# Fitting a nanobody to the strands and loops of Aot

The nanobody in this study covers a patch of short strands and neighboring loops on Aot, an arginine/ornithine transport operon protein from Pseudomonas amygdali. The surface mixes small hydrophobic side chains with acidic and polar ones. All structures and effects on binding described here come from a prediction model, with no laboratory testing.

The target sequence: MAAVEPVTTPVGGLLVFCAMPGEHVEAGQLIAEVIDPISDTVACIHALNAGLLYARSLRRMATAGMVIAHIAGTQAYRSGYLLSP

The starting nanobody: QVQLAETGGGLVQPGGARTLSCAASESINYFYSLGWYRQAPGKPRELVAEIRANGKIKYGDSLKGRFTISRDNAANTVNLQMNNLAPEDTALYYCNALLMYYYNRDDYWGQGTQVTVSS

Predicted starting complex, target first:
Amino acid sequence: MAAVEPVTTPVGGLLVFCAMPGEHVEAGQLIAEVIDPISDTVACIHALNAGLLYARSLRRMATAGMVIAHIAGTQAYRSGYLLSP
Amino acid sequence: QVQLAETGGGLVQPGGARTLSCAASESINYFYSLGWYRQAPGKPRELVAEIRANGKIKYGDSLKGRFTISRDNAANTVNLQMNNLAPEDTALYYCNALLMYYYNRDDYWGQGTQVTVSS
Repeated sequence: MAAVEPVTTPVGGLLVFCAMPGEHVEAGQLIAEVIDPISDTVACIHALNAGLLYARSLRRMATAGMVIAHIAGTQAYRSGYLLSP
Repeated sequence: QVQLAETGGGLVQPGGARTLSCAASESINYFYSLGWYRQAPGKPRELVAEIRANGKIKYGDSLKGRFTISRDNAANTVNLQMNNLAPEDTALYYCNALLMYYYNRDDYWGQGTQVTVSS
């Protein structure tokens, strides 16, 4: 059974994604930048777990604590038969 | 502690081509940016190419479109293809990786690989 990781940001700001829906990501992979529009300070948000990034926020801005993406874990035989080889 | 190892340097004739590779001890997908810098004797270190995790690529002004940076996820390397090399390209080439986790930033540098262009 696949686990779902909610990728969250602890800070608000402009969202710039580094990974696309449909992409298989690895544990620790950089998923997004959250940019403070006043200071231009960048916070980088990484995946905790490997899996399929199947959803990400369509908003241009995040707020603190917001879920910005979802990653579905993979099973040994097949999970998410929409994955690219 | 990220380690970076450059390969591919050496002697090349003018007009020649060469590919530099930088192997990282961590997945190259962890980094905010990966890049190549170079330093010729008596000159300051200068940007050659940078590839950002968000897909943006930046090249140094002096390269005249001759260089291409790319990632190779299968080999876990960041590569620099150099074409039409000239004596002014002679330098020590360094791999750089910038890891940003949250607001924390750590720069990592390789030891460098020498490229020498001479007839």

Numbering runs sequentially along each chain and follows no antibody scheme. Each mutant is compared with the parent, meaning the best design so far.

## 1. What does N29→L do in CDR1?

The mutant is far less likely to bind, by the model, which cannot place it reliably. In the parent, N29 hydrogen-bonds to the target's E26, rests against Q29 and pairs its backbone with L30. Leucine is similar in size but has no polar group to offer these surroundings.

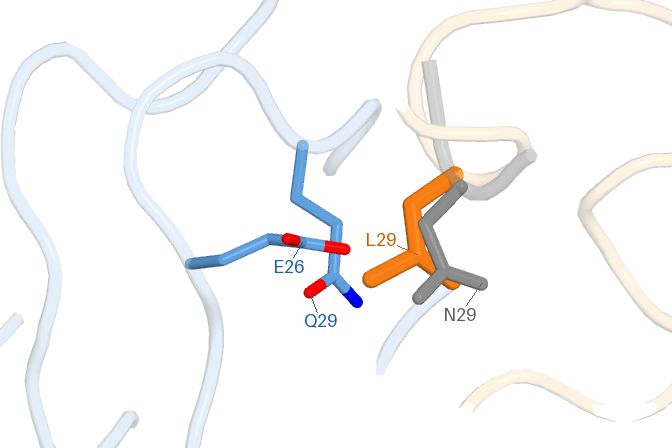
N29→L overlaid on the parent's pose near E26 and Q29, with the old side chain gray, the new one orange and target residues blue. In every panel, a dashed line is a polar contact in that particular model; the text counts only contacts that most of the models share.

## 2. How does N29→R fare?

The predicted effect is strongly negative, and the pose is uncertain. Arginine could in principle pair with the target's E26, but its length may be a poor match for a spot where the two backbones meet.

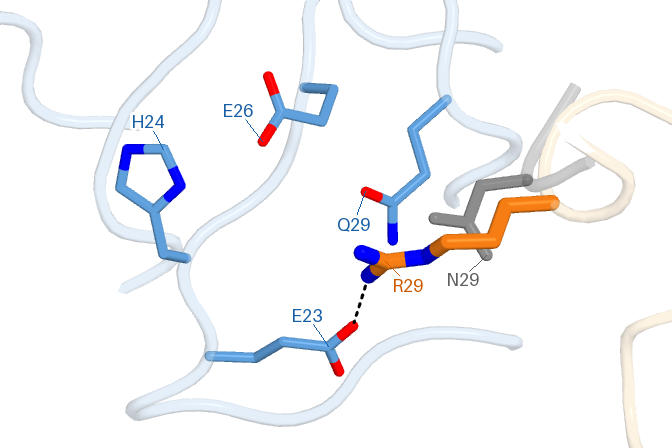
N29→R with the target's E23, H24, E26 and Q29.

## 3. What happens with R52→Y in CDR2?

Binding becomes much less likely, by the model, and no dependable pose emerges. R52 forms a salt bridge with the target's E33, which neutral tyrosine cannot reproduce.

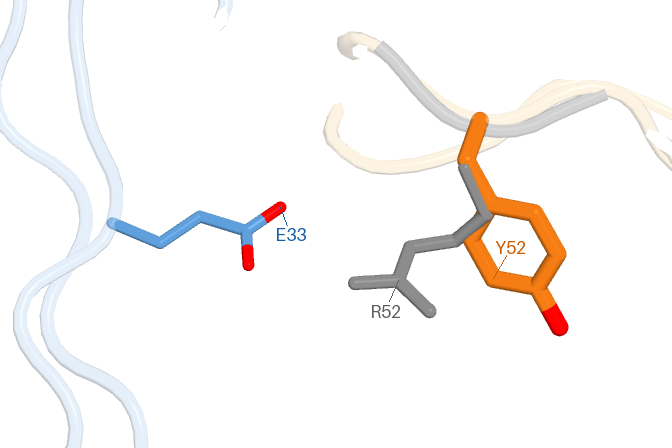
R52→Y overlaid on the parent's pose beside the target's E33.

## 4. What follows from Y30→N in CDR1?

The predicted effect is positive, and this mutant becomes the parent. Y30 lay against the target's G28 and hydrogen-bonded to the backbone of A27, whereas N30 bonds to the backbone of Q29. A compact polar side chain may fit this loop better, even though the binder's N29 gives up its hydrogen bond to E26.

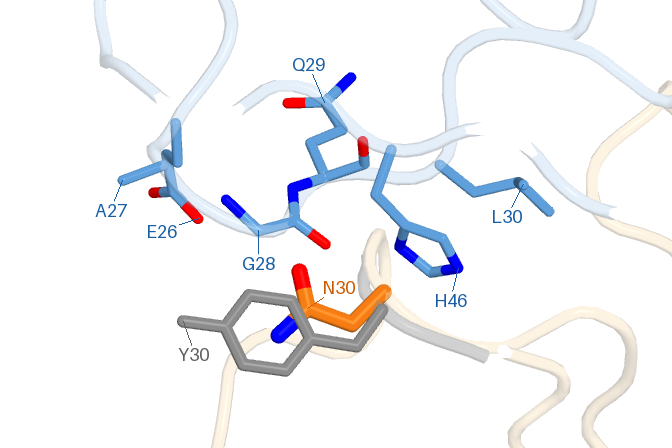
Y30→N with target residues including A27, G28 and Q29.

## 5. What does Y102→H do in CDR3?

By the model, this mutant is far less likely to bind, and its placement is unreliable. Y102 sits against the target's P10 and I45 and makes a backbone hydrogen bond with C44. Histidine keeps a ring but is probably too polar for these hydrophobic neighbors.

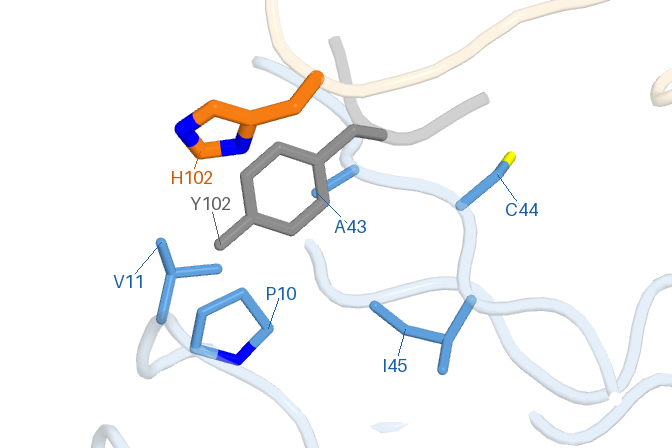
Y102→H overlaid on the parent's pose near the target's P10, C44 and I45.

## 6. How does the interface respond to R52→E?

The predicted effect is sharply negative, with no trustworthy pose. The change replaces the salt-bridge partner of the target's E33 with a like charge. Together with the tyrosine result, this suggests that position 52 needs to be positive.

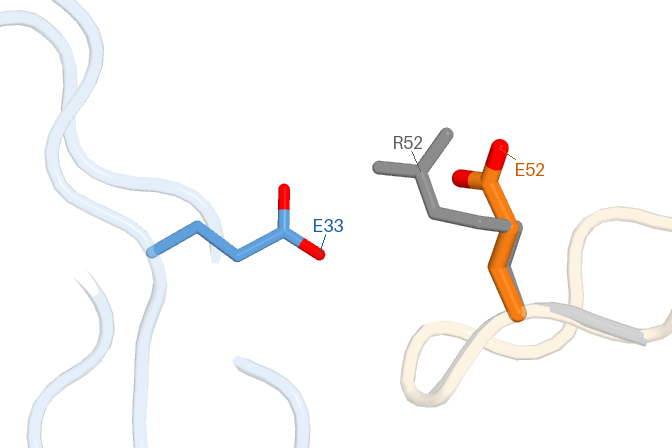
R52→E overlaid on the parent's pose beside the target's E33.

## 7. What comes of M100→K in CDR3?

The mutant is much less likely to bind, by the model, and finds no convincing position. M100 lies against the target's V42 and C44 and has a backbone hydrogen bond to H46. Lysine is similarly long and flexible, but its charge is probably costly on this nonpolar surface.

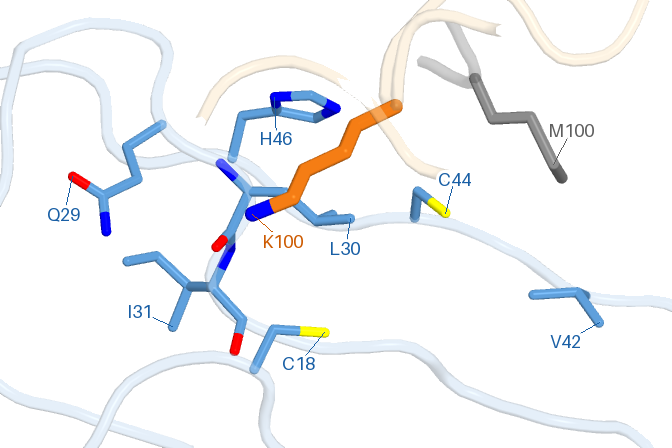
M100→K overlaid on the parent's pose among target residues including V42, C44 and H46.

## 8. What is the effect of S27→L in CDR1?

The predicted effect is large and negative, and the pose becomes doubtful. S27 hydrogen-bonds to the target's E26. Leucine removes the hydroxyl and adds nonpolar bulk beside an acid, either of which could be responsible.

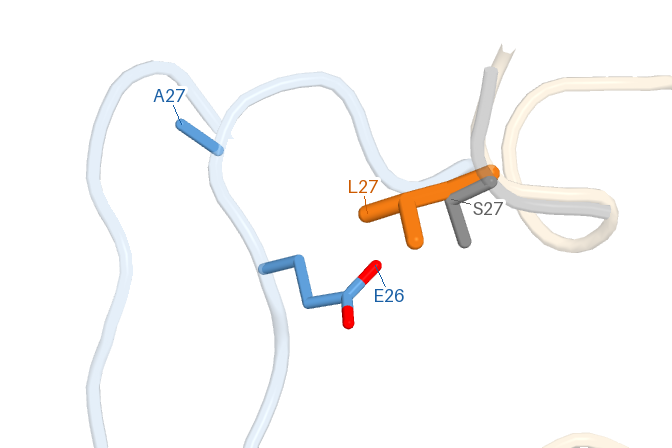
S27→L overlaid on the parent's pose near the target's E26 and A27.

## 9. What does N54→R do in CDR2?

This mutant is more likely to bind, by the model, and the change is carried forward. N54 only grazed the target's V16, F17, C18 and E33. R54 lies along V16, C18 and E33 and joins R52 in forming a salt bridge to E33. Arginine's long stem and charged tip seem to suit this mixed patch, although the binder's A53 loses contact with L30.

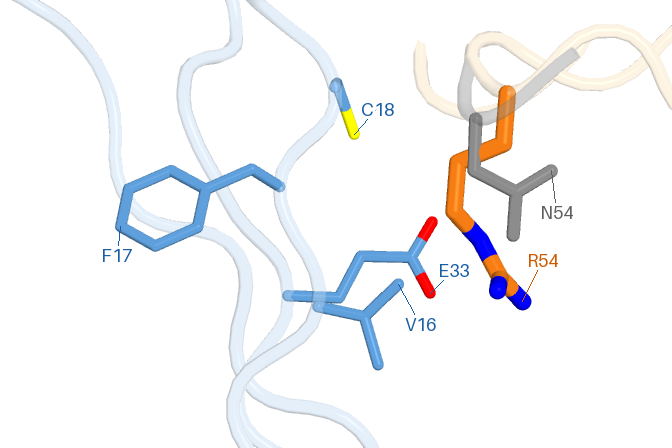
N54→R with the target's V16, F17, C18 and E33.

## 10. How does Y102→V play out?

The predicted effect is positive, so the valine mutant takes over as parent. Y102 was touching the target's P10, while V102 nestles against P10, V11 and A43. A small branched side chain apparently fits this hydrophobic cluster well.

The rest of CDR3 adjusts. The backbone hydrogen bond with the target's C44 passes from binder position 102 to Y101, which loses contact with H46, and the binder's Y103 leaves T41 and V42.

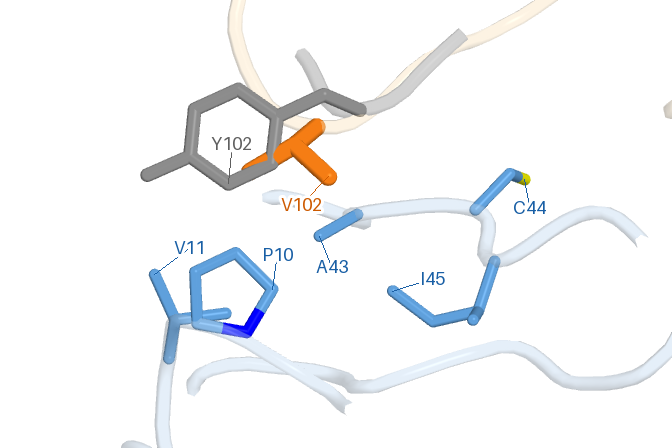
Y102→V with the target's P10, V11, A43, C44 and I45.

## 11. What happens on reversing an earlier change with R54→N?

Binding is far less likely, by the model. Position 54 loses its salt bridge to the target's E33 and its contacts with V16 and C18, and the binder's Y103 leaves V11. The asparagine now just brushes L48, which points to a shifted pose. With valine at 102, R54 appears important for holding the nanobody in place.

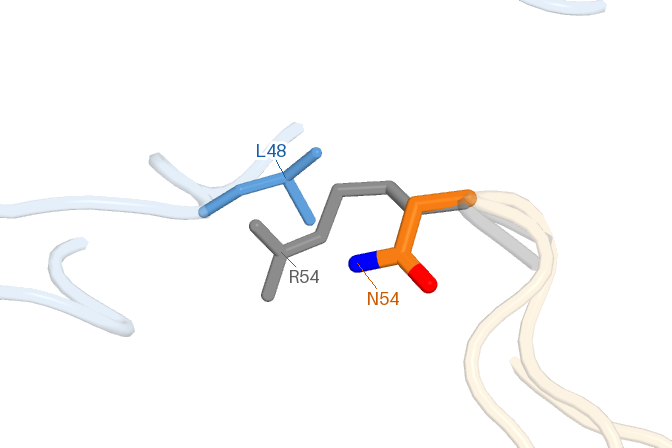
R54→N near the target's L48, with the parent overlaid on the mutant's pose.

## 12. What does Y101→H do in CDR3?

The predicted effect is negative. Histidine makes the same backbone hydrogen bond with the target's C44 as tyrosine does, so the contacts do not explain the drop.

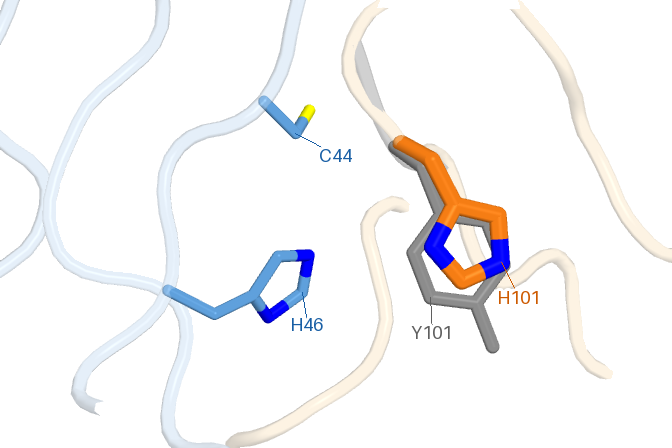
Y101→H with the target's C44 and H46.

## 13. Where does V102→F lead?

It gives a mutant that is less likely to bind, by the model. F102 keeps the target's P10, trades V11 and A43 for I45, and takes back the C44 backbone bond from Y101. The binder's Y101 regains H46 and Y103 regains T41 and V42, while R54 no longer lies against E33. The ring thus restores much of the arrangement seen with tyrosine, and those regained contacts seem to be worth less than valine's fit.

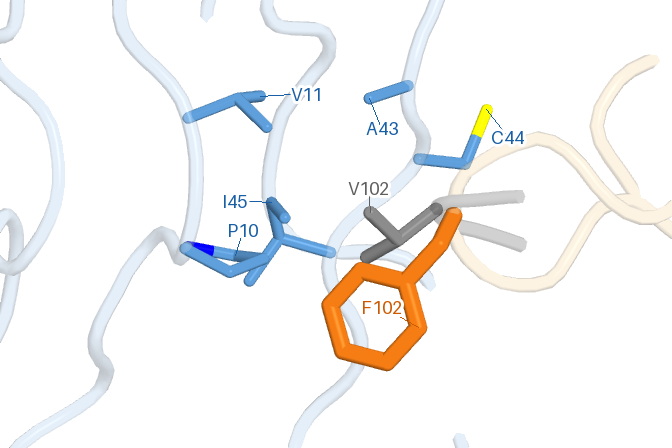
V102→F with the target's P10, V11, A43, C44 and I45.

## 14. How does M100→S turn out?

The predicted effect is strongly negative, and the model cannot settle on a pose. Serine is short and polar, so it probably leaves bare the surface of the target's V42 and C44 that methionine covers.

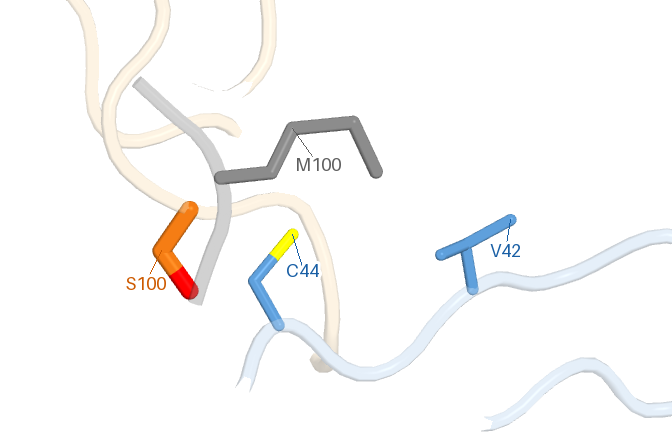
M100→S with the target's V42 and C44.

## 15. What results from Y101→W?

The model rates this mutant as much less likely to bind and cannot position it reliably. Y101 contacts the target's C44 through its backbone, which tryptophan could also do. The wider ring may disturb the loop, but the contacts offer no clear reason.

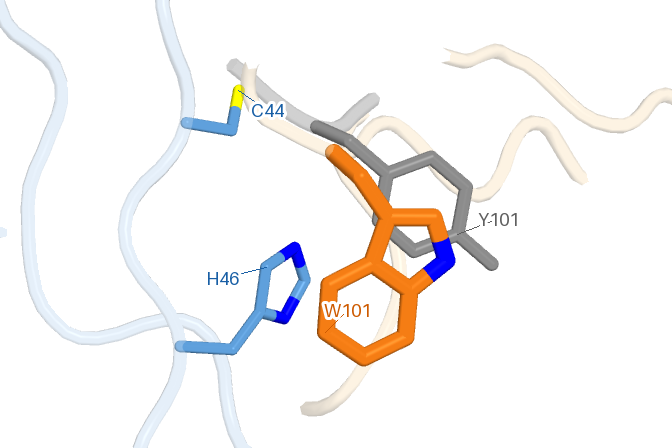
Y101→W with the target's C44 and H46.

## 16. What about Y101→R?

The predicted effect is about neutral, and the parent keeps its tyrosine. R101 preserves the backbone bond with the target's C44 and adds no contacts. An aromatic ring therefore seems unnecessary here, though the histidine and tryptophan results show that the side chain still matters.

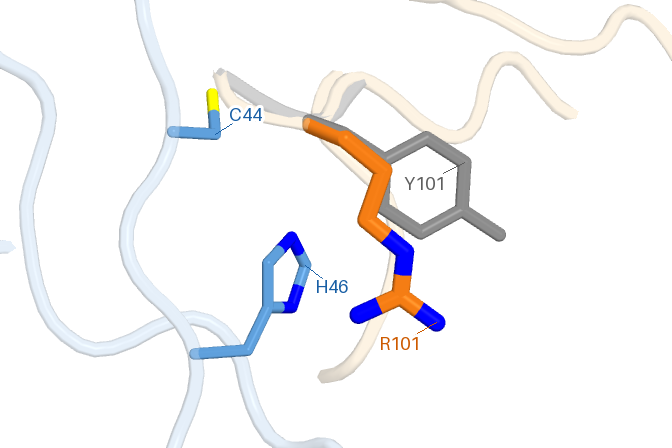
Y101→R with the target's C44 and H46.

## 17. What does A53→P do in CDR2?

The mutant is far less likely to bind, by the model, with an uncertain pose. A53 touches the target's C18 and sits between the two arginines that hold E33. Proline restricts the backbone and removes its amide hydrogen, which may pull both neighbors out of line.

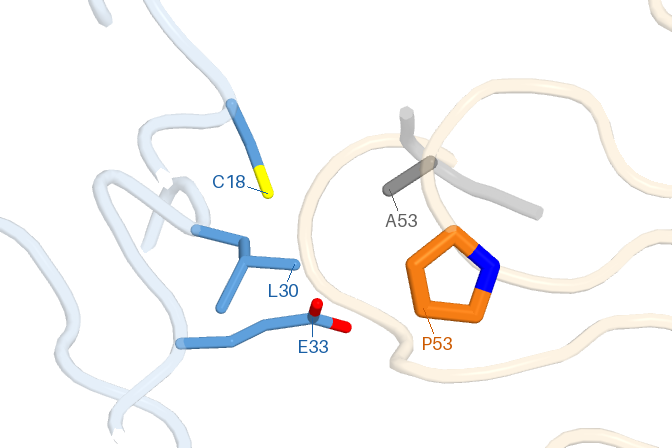
A53→P with the target's C18, L30 and E33.

## 18. What is the outcome of M100→Y?

The predicted effect is heavily negative, and again no reliable pose appears. Tyrosine puts a broad, rigid ring where methionine lies against the target's V42 and C44. Taken with lysine and serine, this suggests a site that prefers a slim, flexible, nonpolar side chain.

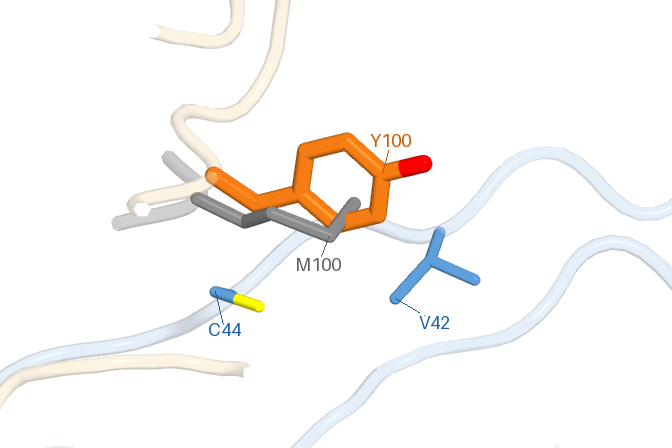
M100→Y with the target's V42 and C44.

## What does this target want from a binder?

The best design carries Y30→N/N54→R/Y102→V. By the model, it is far more likely to bind than the starting nanobody, and its interface is predicted with confidence.

Its sequence: QVQLAETGGGLVQPGGARTLSCAASESINNFYSLGWYRQAPGKPRELVAEIRARGKIKYGDSLKGRFTISRDNAANTVNLQMNNLAPEDTALYYCNALLMYVYNRDDYWGQGTQVTVSS

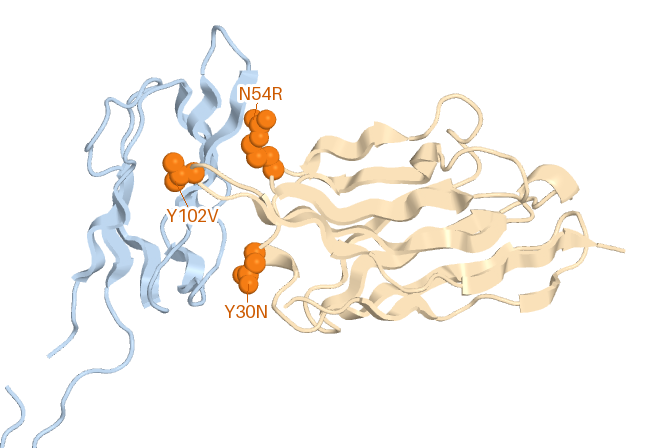
The final complex, with the target pale blue, the binder pale orange and the side chains that differ from the start as orange spheres.

In CDR1, the predictions favor compact polar residues. The binder's N29 and N30 hydrogen-bond to the backbone of the target's L30 and Q29, while Y32 covers E33, V42 and C44. Leucine at 27 or 29 and arginine at 29 are disfavored.

In CDR2, they favor positive charge around the target's E33, supplied by arginines at 52 and 54 with a small alanine between them against C18. Removing either charge, reversing it at 52 or placing proline at 53 is predicted to be costly.

In CDR3, they favor closely fitted hydrophobic side chains: methionine at 100 against the target's V42 and C44, and valine at 102 against P10, V11 and A43, with Y103 also touching V11. Position 101 pairs its backbone with C44 and accepts tyrosine or arginine. The predictions argue against lysine, serine or tyrosine at 100, histidine or tryptophan at 101, and aromatic rings at 102.